# Tuning a minibinder against the ferric uptake regulation protein

The target was the ferric uptake regulation protein from Nitrosomonadaceae.

Target sequence: MERNTRQRNAILGVITEAGRPLSTQEILVEGQAAVPSLSIATVYRTLKDLITEGWIVPVKLPGEADRYELTKLGKHYHFKCSSCSKVFDIHERIKNNNLPAPADFIVESYDLILYGRCSECVPKPGGTEPGVAKHLV

Starting binder: DDEFARRFYASLSDEGLKAAIRFLRGRASELRRLRRSGKISDRAYRIIRGPVVNLLLLALEEYLRRRRAKAAQ

In silico complex, binder last:
Amino acid sequence: MERNTRQRNAILGVITEAGRPLSTQEILVEGQAAVPSLSIATVYRTLKDLITEGWIVPVKLPGEADRYELTKLGKHYHFKCSSCSKVFDIHERIKNNNLPAPADFIVESYDLILYGRCSECVPKPGGTEPGVAKHLV
Amino acid sequence: DDEFARRFYASLSDEGLKAAIRFLRGRASELRRLRRSGKISDRAYRIIRGPVVNLLLLALEEYLRRRRAKAAQ
């Protein structure tokens, strides 16, 4: 297996396995488990190629470095945990009939980002339940 | 092997291919949940995830090929 193919497969594999958008640093750390010599420069170059080829999409968050996730077949949105900074997918669609739009405007698209605490970062109840993390989907 | 999987995906309708991708994403998500809950070991997870991820990427490869072909029309 060629070196570039191994590095590319490691990066794409990490993103695919995560099931959520990953930062470049998360990709680097996880990819180094398979390819110890993986550099941040290679990660950036490979991500650019994978985006151009359509394998992954950048996830743009206001004031944040991009995250990267595997291309999905339908529209989806994102949740950012303010405690751990992980980004998660929202798999349910918002009902379109409640979108706030000015009269006589046609909404062609929208984006949605939720901010809060993920199930791993929500404070535990006063000791009544085991410390089981509950995931928001 | 990969050649067989590619031929299989190429034979599917657009809807069939999308269904296969959704199924494989669901299997990957289920595996992550089982590992996180401790119902399967890290070793078992590593053994099972590889084929699932590989099949998913081959299905996505065919999906992207079709999307590119449609954009060229």

All structures and binding effects here are computed estimates that would take experiments to confirm.

1. Arginine in place of the binder's Ala28 likely made a far poorer binder than the template, meaning the best design so far, here the starting one. Ala28, in helix 2, had no steady contact. The arginine lay against the target's Thr16 and Glu17 and hydrogen-bonded to the Thr16 backbone, while the binder's Arg32 moved its backbone hydrogen bond from Glu17 to Ala18. The added bulk may have disturbed a close fit.

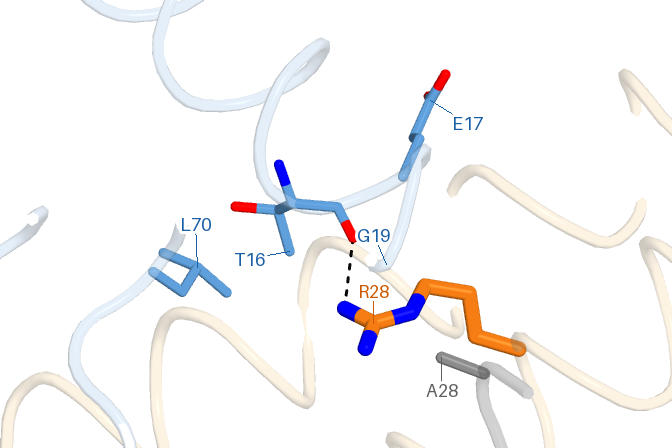
Arginine in place of Ala28 near the target's Thr16 and Glu17, with the old side chain gray, the new one orange and target residues blue. Throughout, dashed lines are the polar contacts of just the one model drawn; only those that persist from model to model count as bonds in the text.

2. Histidine in place of Arg32, tyrosine in place of Arg49 and phenylalanine in place of Tyr63 together likely made the binder much looser than the template. Arg32 had hydrogen-bonded to the backbone of the target's Glu17, Arg49 had formed a salt bridge with its side chain, and Tyr63 had rested on the target's Leu73. The mutant could not be placed reliably on the target, and no single replacement could be blamed.

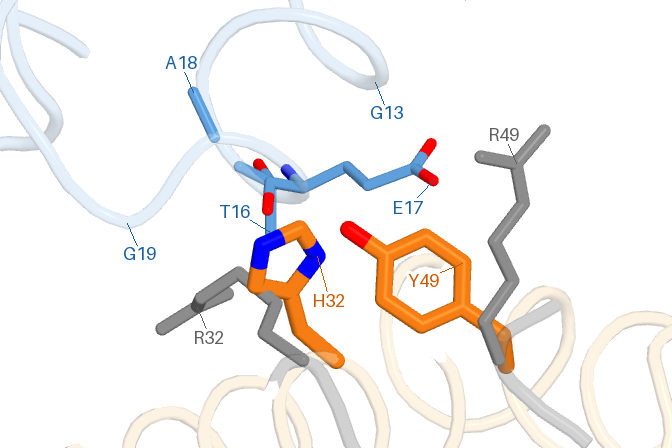
Histidine in place of Arg32 and tyrosine in place of Arg49, near the target's Thr16, Glu17 and Ala18.

3. The binder bearing leucine in place of Arg68 was predicted to underperform the template. Arg68, late in helix 3, had only grazed the target's Glu53, and leucine found no steady partner. A positive charge near that glutamate may have helped even without close contact.

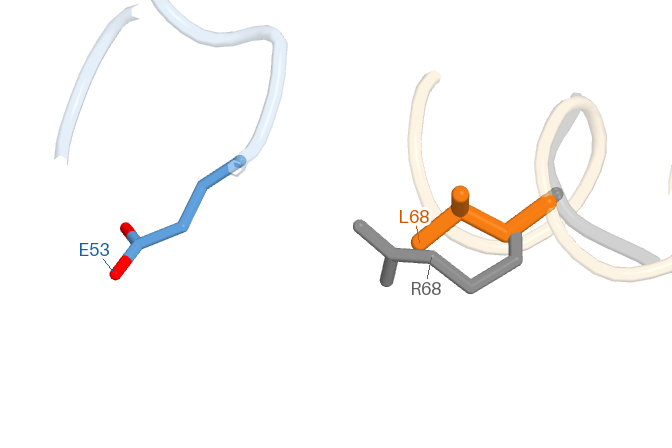
Leucine in place of Arg68, with the target's Glu53.

4. Next came lysine in place of Arg36, and this mutant was expected to bind about as tightly as the template. The helix 2 arginine had brushed the target's Glu120, whereas lysine settled against it and formed a salt bridge. Exposed ion pairs often gain little over contact with water, which may explain the tie. Arg36 stayed.

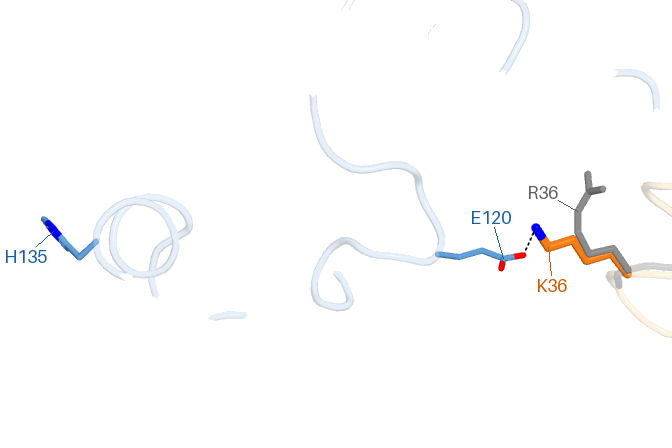
Lysine in place of Arg36, with the target's Glu120 and His135.

5. For lysine in place of Leu57, the prediction was far looser binding than the template's. Leu57, in helix 3, had nestled among the target's Leu12, Thr16 and Trp55, and the mutant had no dependable bound position. Burying a charge in this largely nonpolar patch was probably too costly.

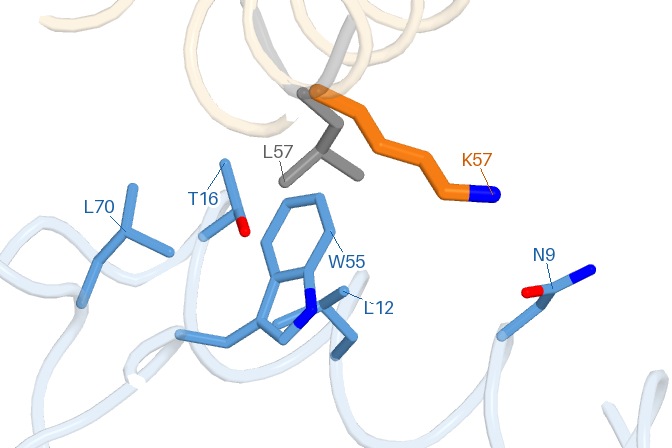
Lysine in place of Leu57, laid onto the template's pose near the target's Leu12, Thr16 and Trp55.

6. Glutamine in place of Arg49 likely left the binder on par with the template. The salt bridge from helix 3 to the target's Glu17 disappeared, and glutamine made only glancing contact. That ion pair appeared dispensable, but with nothing gained the template stood.

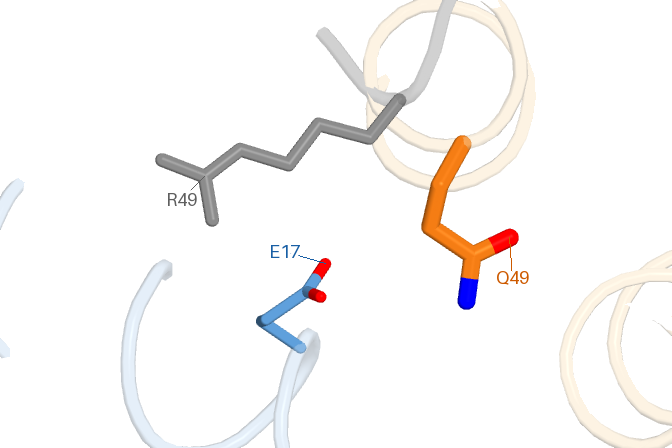
Glutamine in place of Arg49, with the target's Glu17.

7. Lysine in place of Arg22, isoleucine in place of Leu64 and glutamate in place of Arg68 likely made the binder far looser than the template. Contacts changed little: position 22 still skimmed the target's Leu73, position 64 still covered Gly54 and Trp55, and position 68 still grazed Glu53. The binder's Arg67 even gained a hydrogen bond to the Gly54 backbone. Repulsion between the new glutamate and Glu53 would fit mutant 3, although that replacement was not tested alone.

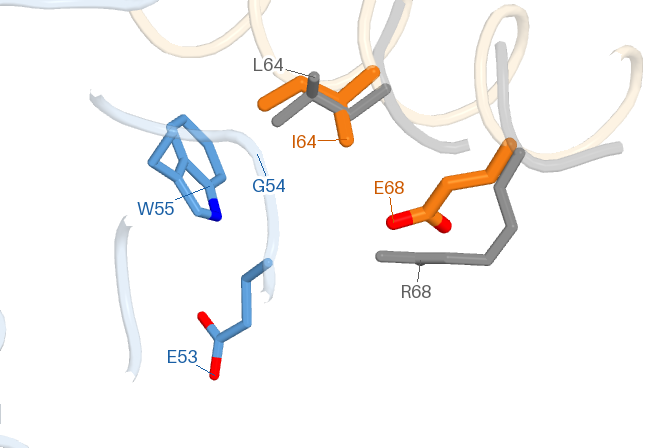
Isoleucine in place of Leu64 and glutamate in place of Arg68, with the target's Glu53, Gly54 and Trp55.

8. The binder bearing lysine in place of Arg67 was predicted to perform like the template. The helix 3 arginine had lightly touched the target's Gly54 and Thr71, and lysine kept the charge but no steady contact. Those touches apparently mattered little, and Arg67 stayed.

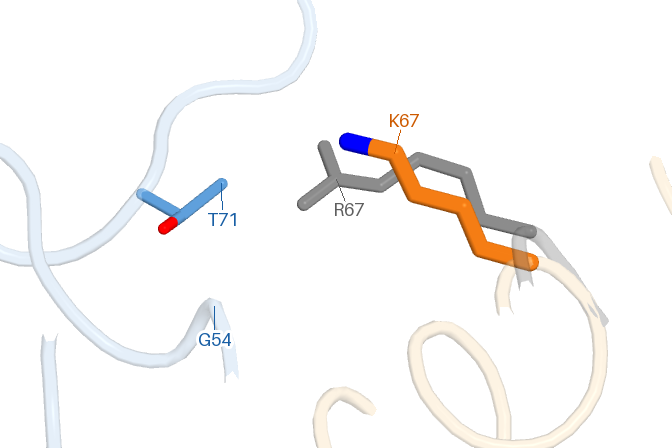
Lysine in place of Arg67, with the target's Gly54 and Thr71.

9. With methionine in place of Leu60, the mutant was expected to bind more tightly than the template. Leucine, in helix 3, had leaned on the target's Trp55 and Leu70, while methionine kept only Trp55. The contacts alone did not explain the gain, though a flexible, sulfur-bearing chain may have fitted the aromatic ring better. This mutant became the template.

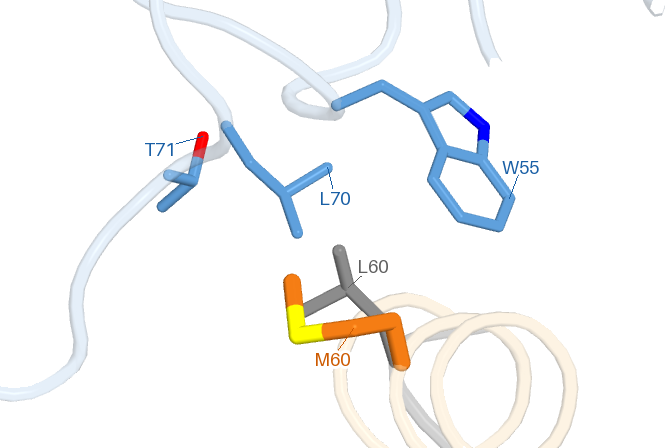
Methionine in place of Leu60, with the target's Trp55, Leu70 and Thr71.

10. For isoleucine in place of Leu56, the prediction was tighter binding than the template's. Both side chains reached from helix 3 to the target's Thr16, so no new partner accounted for the difference. Branching closer to the backbone perhaps gave a snugger fit. Ile56 joined Met60 in the template.

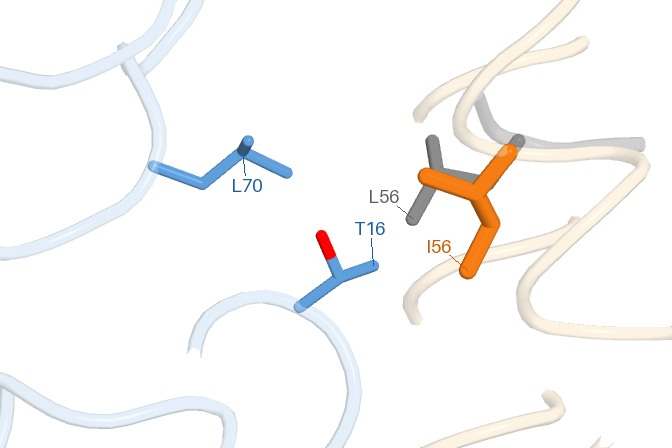
Isoleucine in place of Leu56, with the target's Thr16 and Leu70.

11. Isoleucine in place of both Leu57 and Leu64, with lysine in place of Arg68, likely gave a binder on par with the template. Ile57 retained the target's Leu12, Thr16 and Trp55, Ile64 retained Gly54 and Trp55, and Lys68 drew closer to Glu53. Each replacement preserved the chemistry of its site, and tolerance of Ile64 here hinted that it had not been the main trouble in mutant 7. The set was not kept.

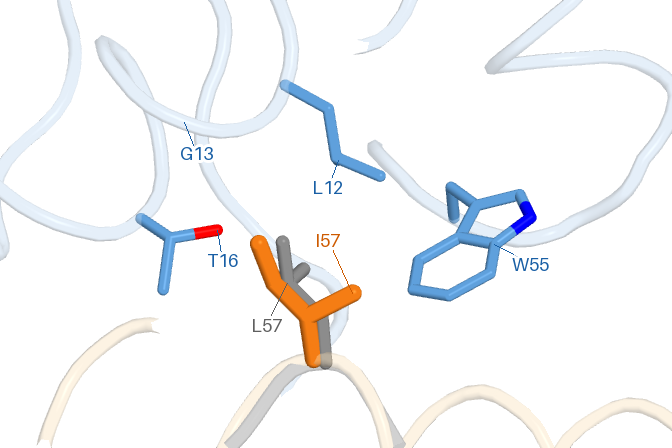
Isoleucine in place of Leu57, with the target's Leu12, Thr16 and Trp55.

12. Aspartate in place of Glu3 likely made the binder neither tighter nor looser than the template. This helix 1 position had no steady target contact with either acidic side chain, and Glu3 stayed.

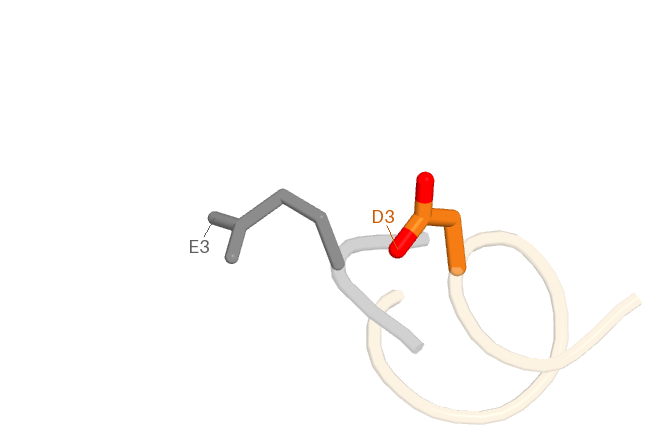
Aspartate in place of Glu3, with no target residue close enough to be drawn.

13. The binder bearing glutamate in place of Arg25, isoleucine in place of Arg49 and isoleucine in place of Leu57 was predicted to outperform the template. Arg25, in helix 2, had lain on the target's Leu70 and hydrogen-bonded to the Thr71 backbone, but also sat near the like-charged Lys72. Glutamate gave up the bond and most of the packing, while removing that possible repulsion. Ile49 rested against the target's Glu17, whose salt bridge passed to the binder's Arg46, and Ile57 kept leucine's partners. The credit could not be divided, and all three replacements entered the template.

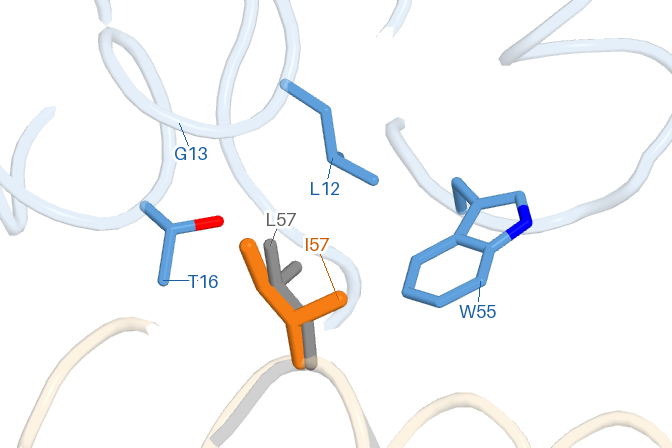
Isoleucine in place of Leu57, with the target's Leu12, Gly13, Thr16 and Trp55.

14. Histidine in place of Arg32, phenylalanine in place of Tyr45 and lysine in place of Arg67 gave a mutant expected to bind far more loosely than the template. Like arginine, His32 bonded to the backbone of the target's Glu17, and it added a bond to Ala18 and contact with Gly19. Phe45, lacking a hydroxyl, lost tyrosine's hydrogen bond to Glu17, and Lys67 again had no steady partner. Elsewhere, the binder's Ile57 slipped off Leu12 and its Glu25 met Lys72. Since Lys67 alone had been harmless in an earlier template, suspicion fell on Phe45 and on His32, which mutant 2 also carried.

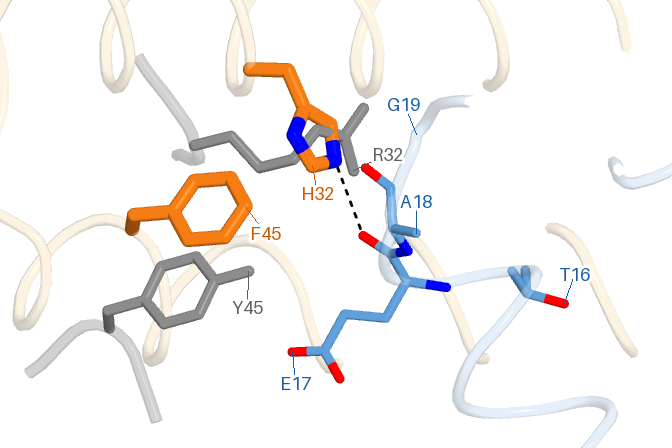
Histidine in place of Arg32 and phenylalanine in place of Tyr45, near the target's Glu17, Ala18 and Gly19.

15. For glycine in place of Met60, the prediction was looser binding than the template's. Glycine scarcely reached the target's Trp55, and a new hydrogen bond from the binder's Arg32 to the Thr16 backbone did not compensate. Losing the side chain probably left a gap and may also have made helix 3 less stable.

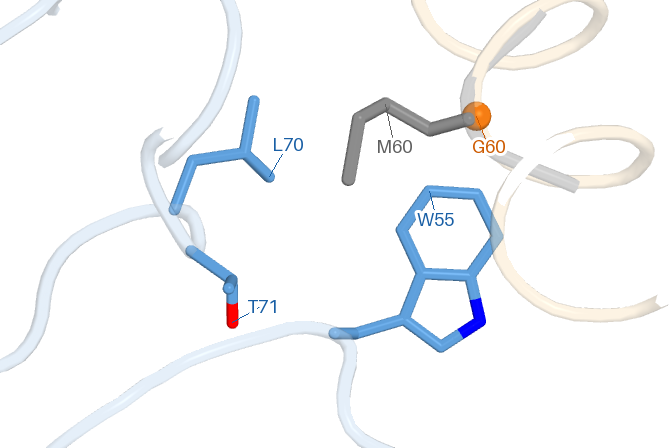
Glycine in place of Met60, with the target's Trp55, Leu70 and Thr71.

16. Glycine in place of Ala19 likely left the binder on par with the template. Neither residue made steady target contact from this spot in helix 2, which may explain why glycine was tolerated here but not at position 60. Ala19 stayed.

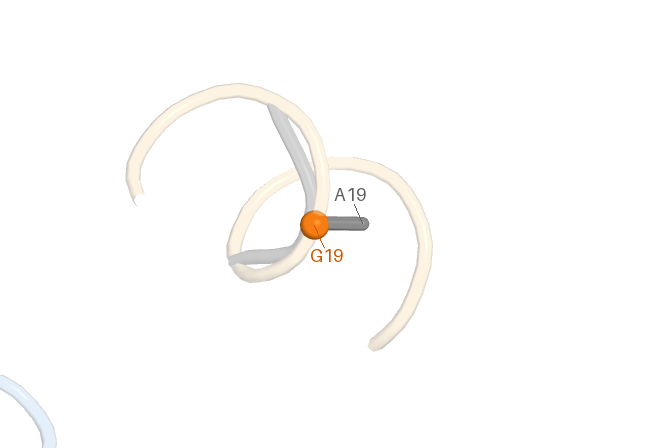
Glycine in place of Ala19, with no target residue close enough to be drawn.

The best design overall was mutant 13, predicted to bind far better than the start. It carried Glu25, Ile49, Ile56, Ile57 and Met60, and its interface was modelled with confidence.

Final binder: DDEFARRFYASLSDEGLKAAIRFLEGRASELRRLRRSGKISDRAYRIIIGPVVNLIILAMEEYLRRRRAKAAQ

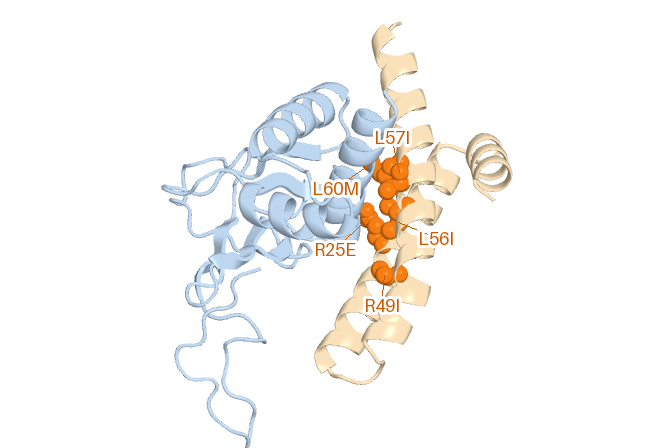
The final complex, with the target pale blue, the binder pale orange and side chains that differ from the start as orange spheres.

For this target, the predictions favored a nonpolar face on the binder's helix 3: isoleucine at 56 against the target's Thr16, leucine or isoleucine at 57 among Leu12, Thr16 and Trp55, and methionine at 60 on Trp55. Val53, Glu61 and Leu64 extended that face, while Lys18, Ile21 and Tyr63 covered the target's Leu73, though none of these was tested alone.

Around that core, the predictions favored keeping the binder's Arg32 and Tyr45 as hydrogen-bond donors to the target's Glu17, a small residue at 28, and a positive charge at 68 near Glu53. Position 49 did not need a charge, and Glu25 near the target's Lys72 was favored only as part of a combination. The replacements to avoid, by these estimates, were arginine at 28, lysine at 57, glycine at 60 and leucine at 68, with histidine at 32, phenylalanine at 45 and glutamate at 68 also suspect.